# A Helical Minibinder Against Transmembrane Protein 267

A tryptophan projects from a helix near the C-terminal end of transmembrane protein 267 from Hymenoptera, offering its broad indole ring to an approaching partner. The site around it includes other nonpolar helical residues and a loop containing two prolines.

Target sequence: MFFGRKEVFLRIVLTGAIGICSFIGDQGLKHGKTAMSRAIFDNVTHAIVGGLTWAVILNLSKKPLIQNFSSIFLCFSLSSFIDIDHFIAAGSWKLSDATHLEKRPFFHCTTIPITLWLMLNFYSSVFNHPKFSYYSWIILASFLSHHIRDGTRRGLWFCPIGSTQPIPYYLYLSMSMILPHVLQWLMIPSMHEYKSSDNETLIDIV

The starting binder, an 80-residue miniprotein that meets the site with two helices: NFAAHLSVAAKIFAELWRLQKAQFKKVEEIVKKEREEGGDDDEEEIKRIEHELWQAAWFQTLKDFLSGEGGALLQEAADW

Structure prediction before any mutation:
Amino acid sequence: MFFGRKEVFLRIVLTGAIGICSFIGDQGLKHGKTAMSRAIFDNVTHAIVGGLTWAVILNLSKKPLIQNFSSIFLCFSLSSFIDIDHFIAAGSWKLSDATHLEKRPFFHCTTIPITLWLMLNFYSSVFNHPKFSYYSWIILASFLSHHIRDGTRRGLWFCPIGSTQPIPYYLYLSMSMILPHVLQWLMIPSMHEYKSSDNETLIDIV
Amino acid sequence: NFAAHLSVAAKIFAELWRLQKAQFKKVEEIVKKEREEGGDDDEEEIKRIEHELWQAAWFQTLKDFLSGEGGALLQEAADW
Repeated sequence: MFFGRKEVFLRIVLTGAIGICSFIGDQGLKHGKTAMSRAIFDNVTHAIVGGLTWAVILNLSKKPLIQNFSSIFLCFSLSSFIDIDHFIAAGSWKLSDATHLEKRPFFHCTTIPITLWLMLNFYSSVFNHPKFSYYSWIILASFLSHHIRDGTRRGLWFCPIGSTQPIPYYLYLSMSMILPHVLQWLMIPSMHEYKSSDNETLIDIV
Repeated sequence: NFAAHLSVAAKIFAELWRLQKAQFKKVEEIVKKEREEGGDDDEEEIKRIEHELWQAAWFQTLKDFLSGEGGALLQEAADW
């Protein structure tokens, strides 16, 4: 409880870091001289923002970051790997083919991680498998952080109902920083709905 | 409970989607009129106007949300 001053300070620092890292990565993407350099800055920025997003969620949930580093790394990694759908859609591992796609690749539809998240949470609740709920939140966090950042350039795509227009730059930064707070608010009831699972009480969703 | 939070979140999303579609339809109509009326159709100038209108539409969507049913939905969320 009174660790709250240090925890609140850390929360502010981590939340601010999302904005700062996003800005720095966007500058690297904007000023990169080669397609490879721009792709690296973009992807690394997605990874860092993904990890920071989960770190803020853990802090809001009063969970220690070090003991939960594996989940931070998973969110970091997933946010980076979302762009692999460019290569799948191109049918090639060439960067030039992956960056000249006519249509947005499948993993960039925001409906997909939301649907997957709902399905995994439903499954976890019905069959009392809290790990699936745990991973569903990491999936949602990684994908949404990735999509919000891409949304400043191409908007948010909600297949099949449509897309938004590009998000204003400072609004996207705000949305990225607010995202972990909204997700944690949604997570609170999920924690209360679980009864004791079959000896999986050591793995806390939040 | 989770279903109640999810229900509020779904209502928030639906209202924001409705409002943003309305705002960007207005922007589309304004830009179309500018292209039809512009004797000097500088594509760069039209893109600048469109960009400014997009930014304004985003913030107007948020403003309309907060002043309408969105405010009530946020209050319901806060009561949890």

Every structure described here, and every rise, fall or lack of change in binding, is computed rather than measured. Each round makes substitutions in the working design, the best variant up to that point. Positions up to 80 refer to the binder, and all target residues mentioned are numbered above 100.

## Round 1: A77D

A77, late in the binder's second helix, rests against that target tryptophan, W185. The A77D complex is predicted to be about as tight as the starting one. Aspartate keeps the contact, which suggests that its charge can stay exposed to water. Alanine is retained.

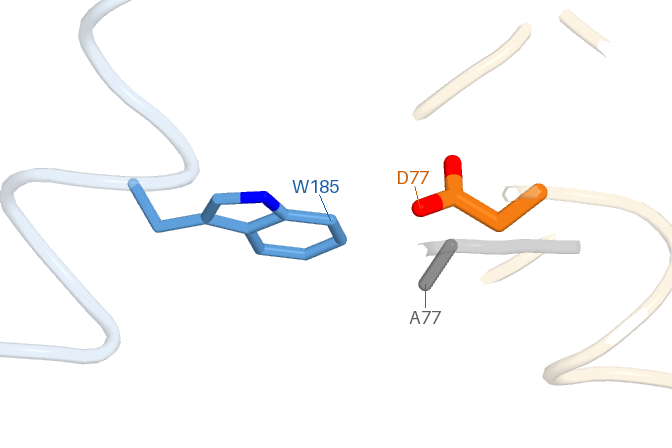
A77D beside target W185, with the old side chain in gray, the new one in orange and the target in blue. Each close-up shows one of several predicted models, with close polar atoms joined by dashes; the description keeps to bonds found in a majority of the models.

## Round 2: F59W

F59, on the second helix, lies against target P168. After F59W, the binder is expected to hold on about as tightly as the working design does. The larger ring also reaches L171, but to no evident advantage, so phenylalanine stays.

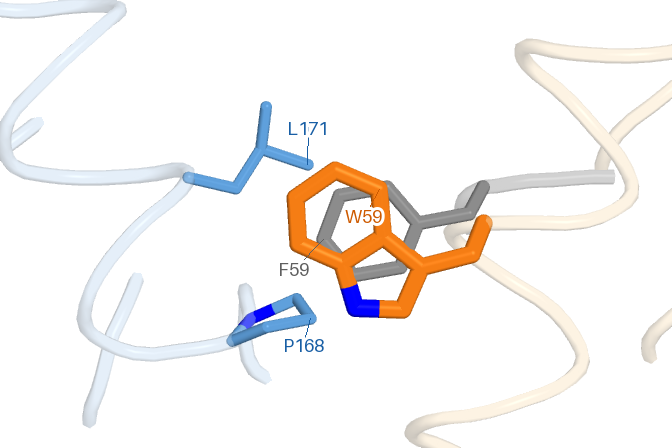
F59W with target P168 and L171.

## Round 3: F13D

F13, on the first helix, meets F158 and I161 in the target loop. The computed outcome for F13D is a large loss, and the variant cannot be placed reliably on the target. A carboxylate probably pays heavily for shedding water beside these nonpolar side chains. F13 is kept.

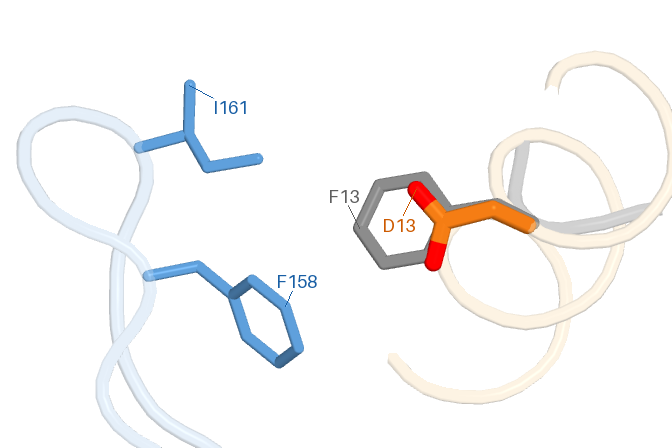
F13D laid onto the earlier design's pose, with target F158 and I161.

## Round 4: F2I+W58M+A77L

F2 contacts target W117, W137 and P189, and its backbone hydrogen-bonds to E193. W58 lies along T164 through P168, touches L171 and hydrogen-bonds to the P166 backbone, while A77 meets W185. This variant's modelled binding is far weaker than the working design's, and it is discarded.

No dependable bound arrangement emerges. Losing the broad indole at 58 is a plausible cause, although the three effects cannot be separated.

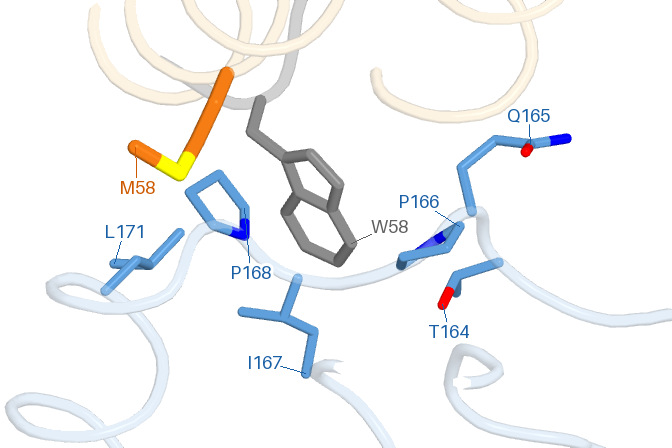
W58M laid onto the earlier design's pose, with target T164 through P168 and L171.

## Round 5: N1L+F24L+L62Y

N1 grazes target P189 and E193, F24 leans on Q165, and L62 sits against L171. Together, these substitutions decrease the binder's predicted affinity and are dropped. The variant's placement is uncertain. Tyrosine may fit poorly where leucine met leucine, but either accompanying change could be responsible.

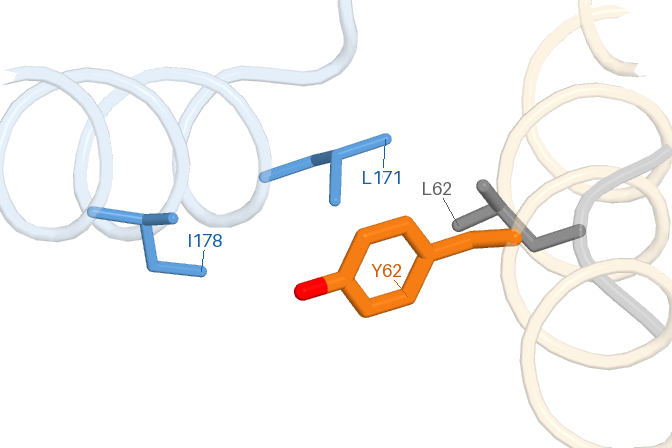
L62Y with target L171 and I178.

## Round 6: F2N+K21H+L62W

F2 lies among target W117, W137 and P189, K21 hydrogen-bonds to the S163 backbone, and L62 touches L171. The variant's complex is predicted to be looser than that of the working design, which stands. Its geometry is unresolved. A small polar asparagine would seem a poor partner for two tryptophans, though this round does not isolate it.

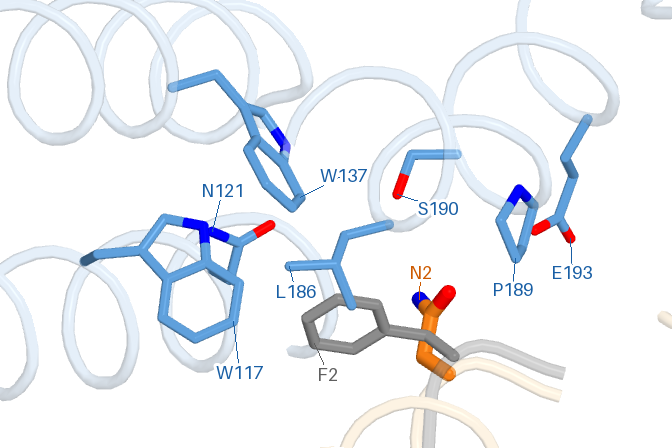
F2N with nearby target residues, including W117, W137, P189 and E193.

## Round 7: H5Y+W17V+A77N

H5 meets target W185 and P189, W17 spans F158 and I161 through S163, and A77 adjoins W185. After these substitutions, the binder is expected to grip far more loosely, and none is kept. The new contacts cannot be assigned with confidence. Valine is probably too short to cover the loop as tryptophan does, and the changes beside W185 may add to the cost.

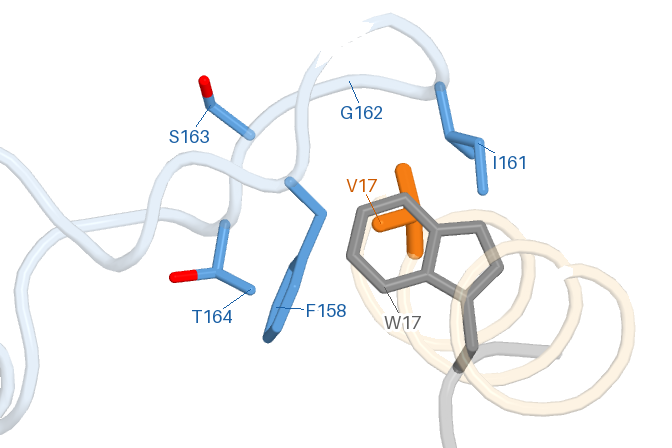
W17V with target F158 and I161 through T164.

## Round 8: F13P

F13, the partner of target F158 and I161, now becomes proline. Against the working design, the computed outcome is a loss, with no trustworthy binding geometry. Proline removes the aromatic ring and may also distort the helix. Since aspartate fares badly too, the phenyl ring itself probably matters, and it stays.

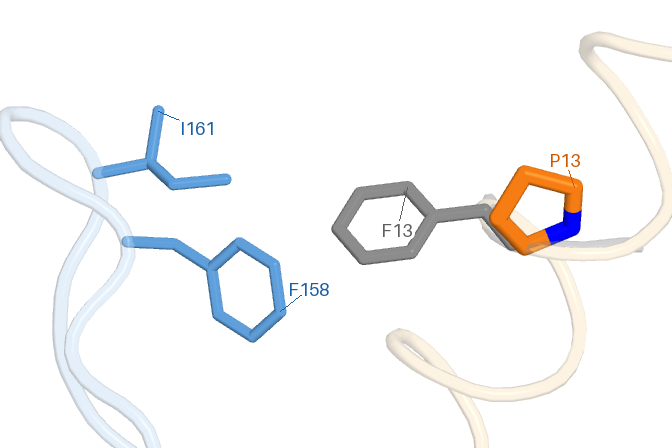
F13P laid onto the earlier design's pose, with target F158 and I161.

## Round 9: Q55V+F59I+L62K

Q55 and F59 both contact target P168, and L62 contacts L171. Predicted binding for this variant is far weaker, so the working design is unchanged. With no settled model of the complex, the reasons are tentative: lysine brings charge to a nonpolar contact, and β-branched valine and isoleucine may make the helix less stable.

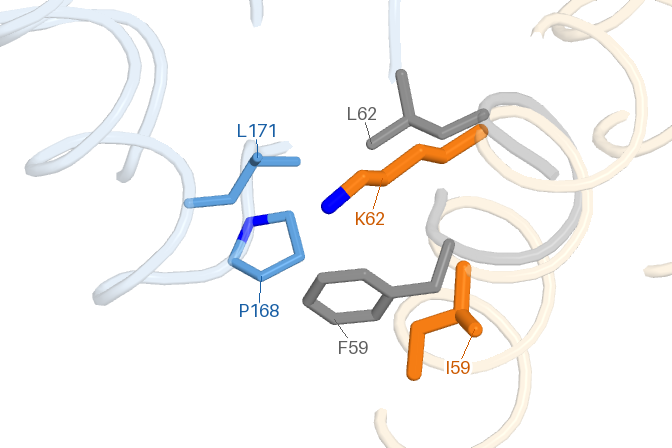
L62K and F59I laid onto the earlier design's pose, with target P168 and L171.

## Round 10: N1Y

N1, at the binder's tip, only brushes target P189 and E193. The N1Y substitution lowers the computed affinity and is set aside. The binder's position becomes uncertain, and the faint original contacts do not explain the loss.

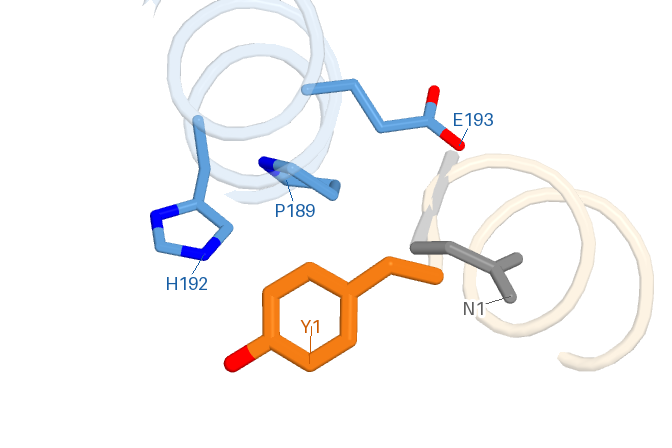
N1Y with target P189, H192 and E193.

## Round 11: W54Y

W54, on the second helix, covers target Q165 and P166. The W54Y complex is predicted to be tighter, and this variant becomes the working design.

Tyrosine keeps only the Q165 contact. Elsewhere, F24 gains a contact with T164, and K21 loses its hydrogen bond to S163. The smaller ring may let the helices settle more comfortably against the loop.

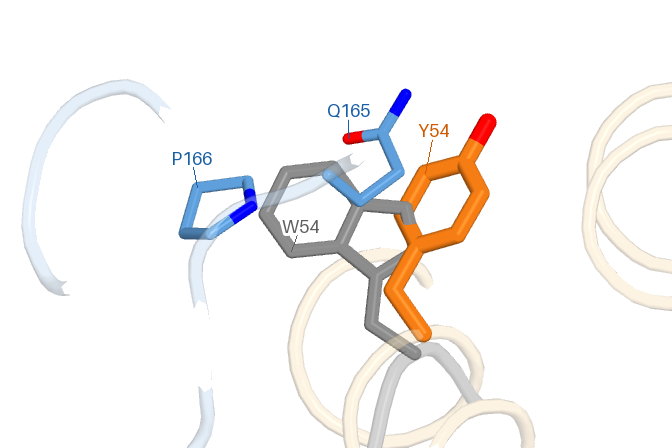
W54Y with target Q165 and P166.

## Round 12: F24T

F24 now lies against target T164 and Q165. After F24T, the modelled hold is about as tight as the working design's. Threonine scarcely reaches Q165, and F13 slips away from I161, so these contacts appear dispensable. The substitution is not carried forward.

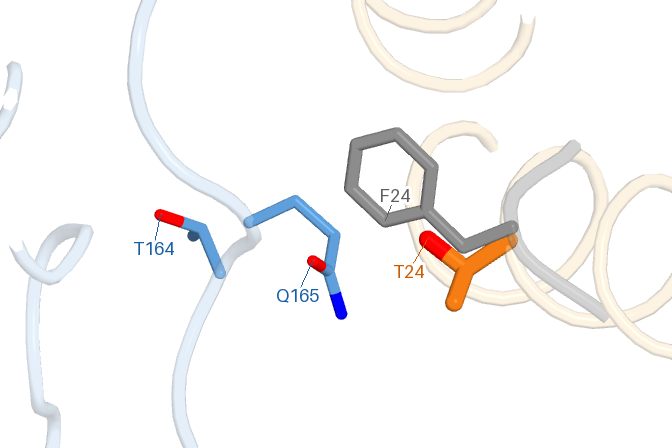
F24T with target T164 and Q165.

## Round 13: W80L

W80, the binder's last residue, sits just beyond the second helix against target W185. The predicted outcome for W80L is a large gain, and it joins W54Y in the working design.

Leucine still meets W185, while H5 gains a contact with L186 and F13 loses I161. A compact aliphatic group may fit against the target's indole more easily than a second indole does, letting the nearby first helix move in.

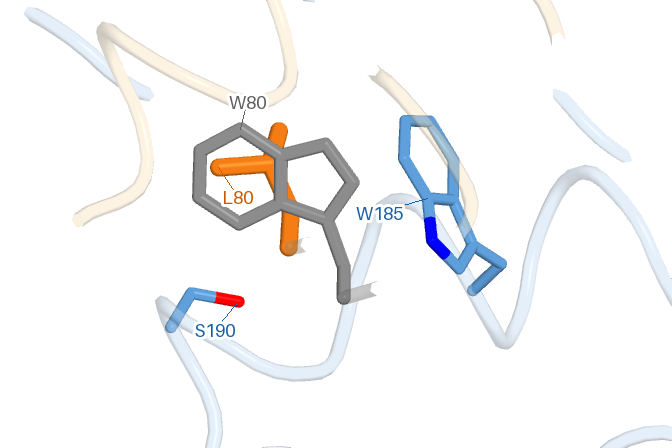
W80L with target W185 and S190.

## Round 14: F24L+W58F+F59M

F24 contacts target T164 and Q165, and F59 now touches both P168 and L171. W58 spans T164 through P168 and L171, with hydrogen bonds to the backbone at Q165 and P166. The variant's computed binding is far weaker than the working design's, and it is rejected.

F58 loses those hydrogen bonds and the contacts with T164 and P166. L24 only grazes Q165, and M59 keeps just P168. New hydrogen bonds from Q20 to Q165 and a contact from H51 to P166 do not compensate. Like methionine in round 4, phenylalanine lacks the indole NH, which implicates position 58 without isolating it.

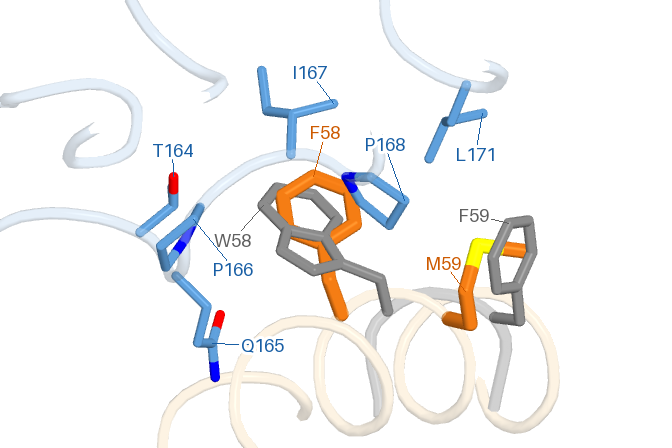
W58F and F59M with target T164 through P168 and L171.

## Round 15: Q55F

Q55 rests against target P168. The Q55F substitution decreases the predicted affinity, so glutamine stays. Phenylalanine still meets P168, but F59 loses L171. Two rings one helical turn apart may crowd each other around the same proline.

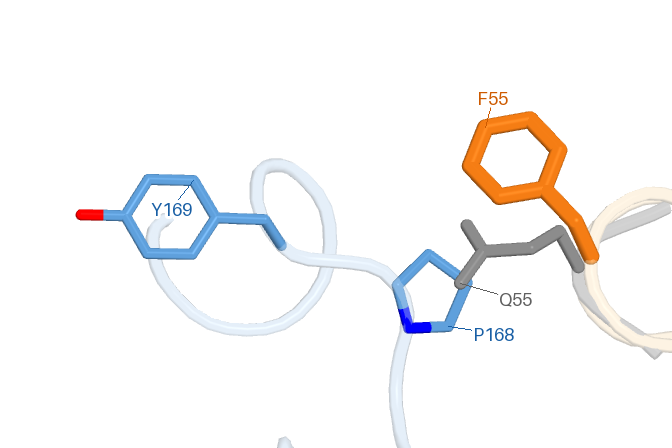
Q55F with target P168 and Y169.

## Round 16: Q20L+K21M+F59Y

Q20 and K21 make only glancing contact with target T164 and I161, respectively, while F59 covers P168 and L171. The variant is predicted to form a tighter complex, and all three substitutions enter the working design.

L20 now sits against T164, M21 skims S163 and T164, and Y59 preserves both earlier contacts. W58 gives up its packing against Q165. Leucine may suit the threonine's methyl group, but no single substitution can take the credit.

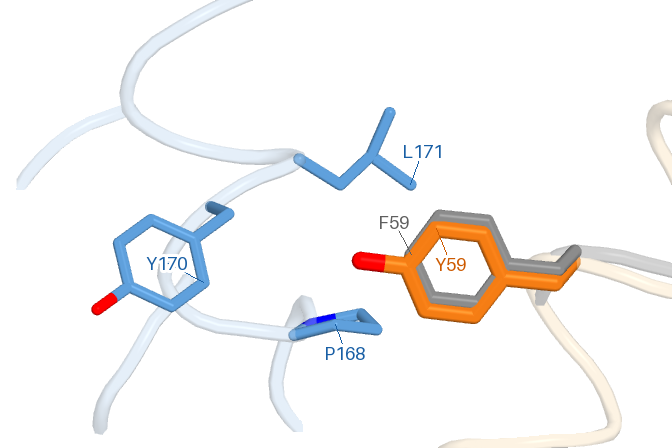
F59Y with target P168, Y170 and L171.

## Round 17: L80I

L80 lies against target W185. After L80I, the binder is expected to hold on about as tightly as before, and leucine is retained. Isoleucine keeps the W185 contact, although F2 loses P189. Compact nonpolar bulk seems to matter more here than where the side chain branches.

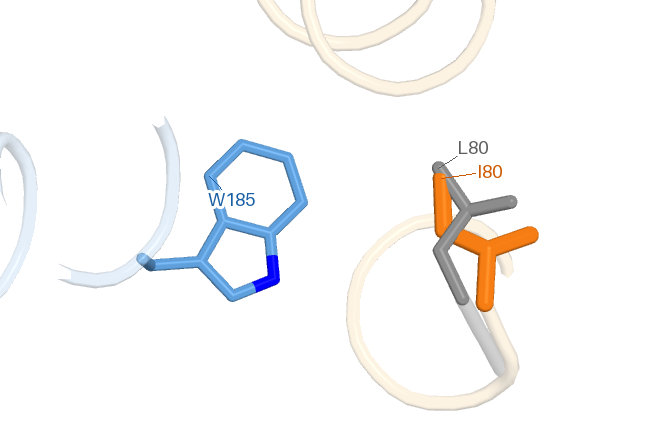
L80I with target W185.

## What the target wants from a binder

The best design overall comes from round 16. It carries Q20L+K21M+W54Y+F59Y+W80L and is predicted to bind far more tightly than the start.

Final sequence: NFAAHLSVAAKIFAELWRLLMAQFKKVEEIVKKEREEGGDDDEEEIKRIEHELYQAAWYQTLKDFLSGEGGALLQEAADL

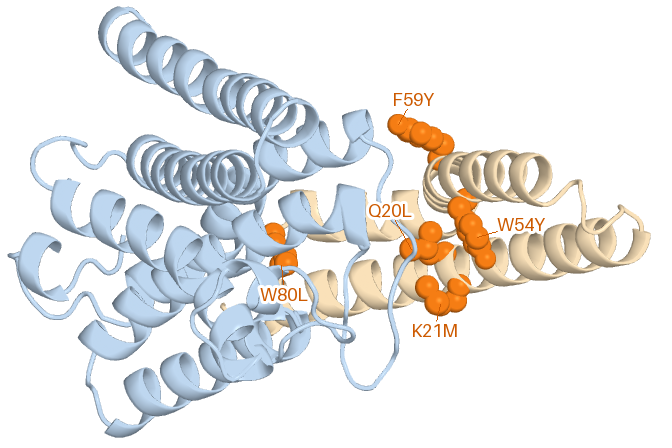
The final complex, with the target in pale blue, the binder in pale orange and side chains that differ from the start as orange spheres.

Along the target loop, the predictions favor aromatic side chains: phenylalanine at binder position 13 against F158, tryptophan at 17 across F158 and I161 through T164, and tryptophan at 58, which both covers the prolines and hydrogen-bonds to the backbone. The evidence for F13 is direct, whereas that for the tryptophans comes from combined substitutions. Combined substitutions likewise support F2 against target W117 and W137, L20 against T164, and L62 against L171.

Elsewhere they favor moderate size, with tyrosine over tryptophan at 54, glutamine over phenylalanine at 55, and leucine or isoleucine at 80 against target W185. There is some latitude: position 59 accommodates different aromatic rings, 24 accepts threonine, and 77 accepts aspartate.

The predictions argue against aspartate or proline at 13, tyrosine at 1 and, less directly, smaller residues at 2, 17 and 58 or charged or aromatic ones at 62.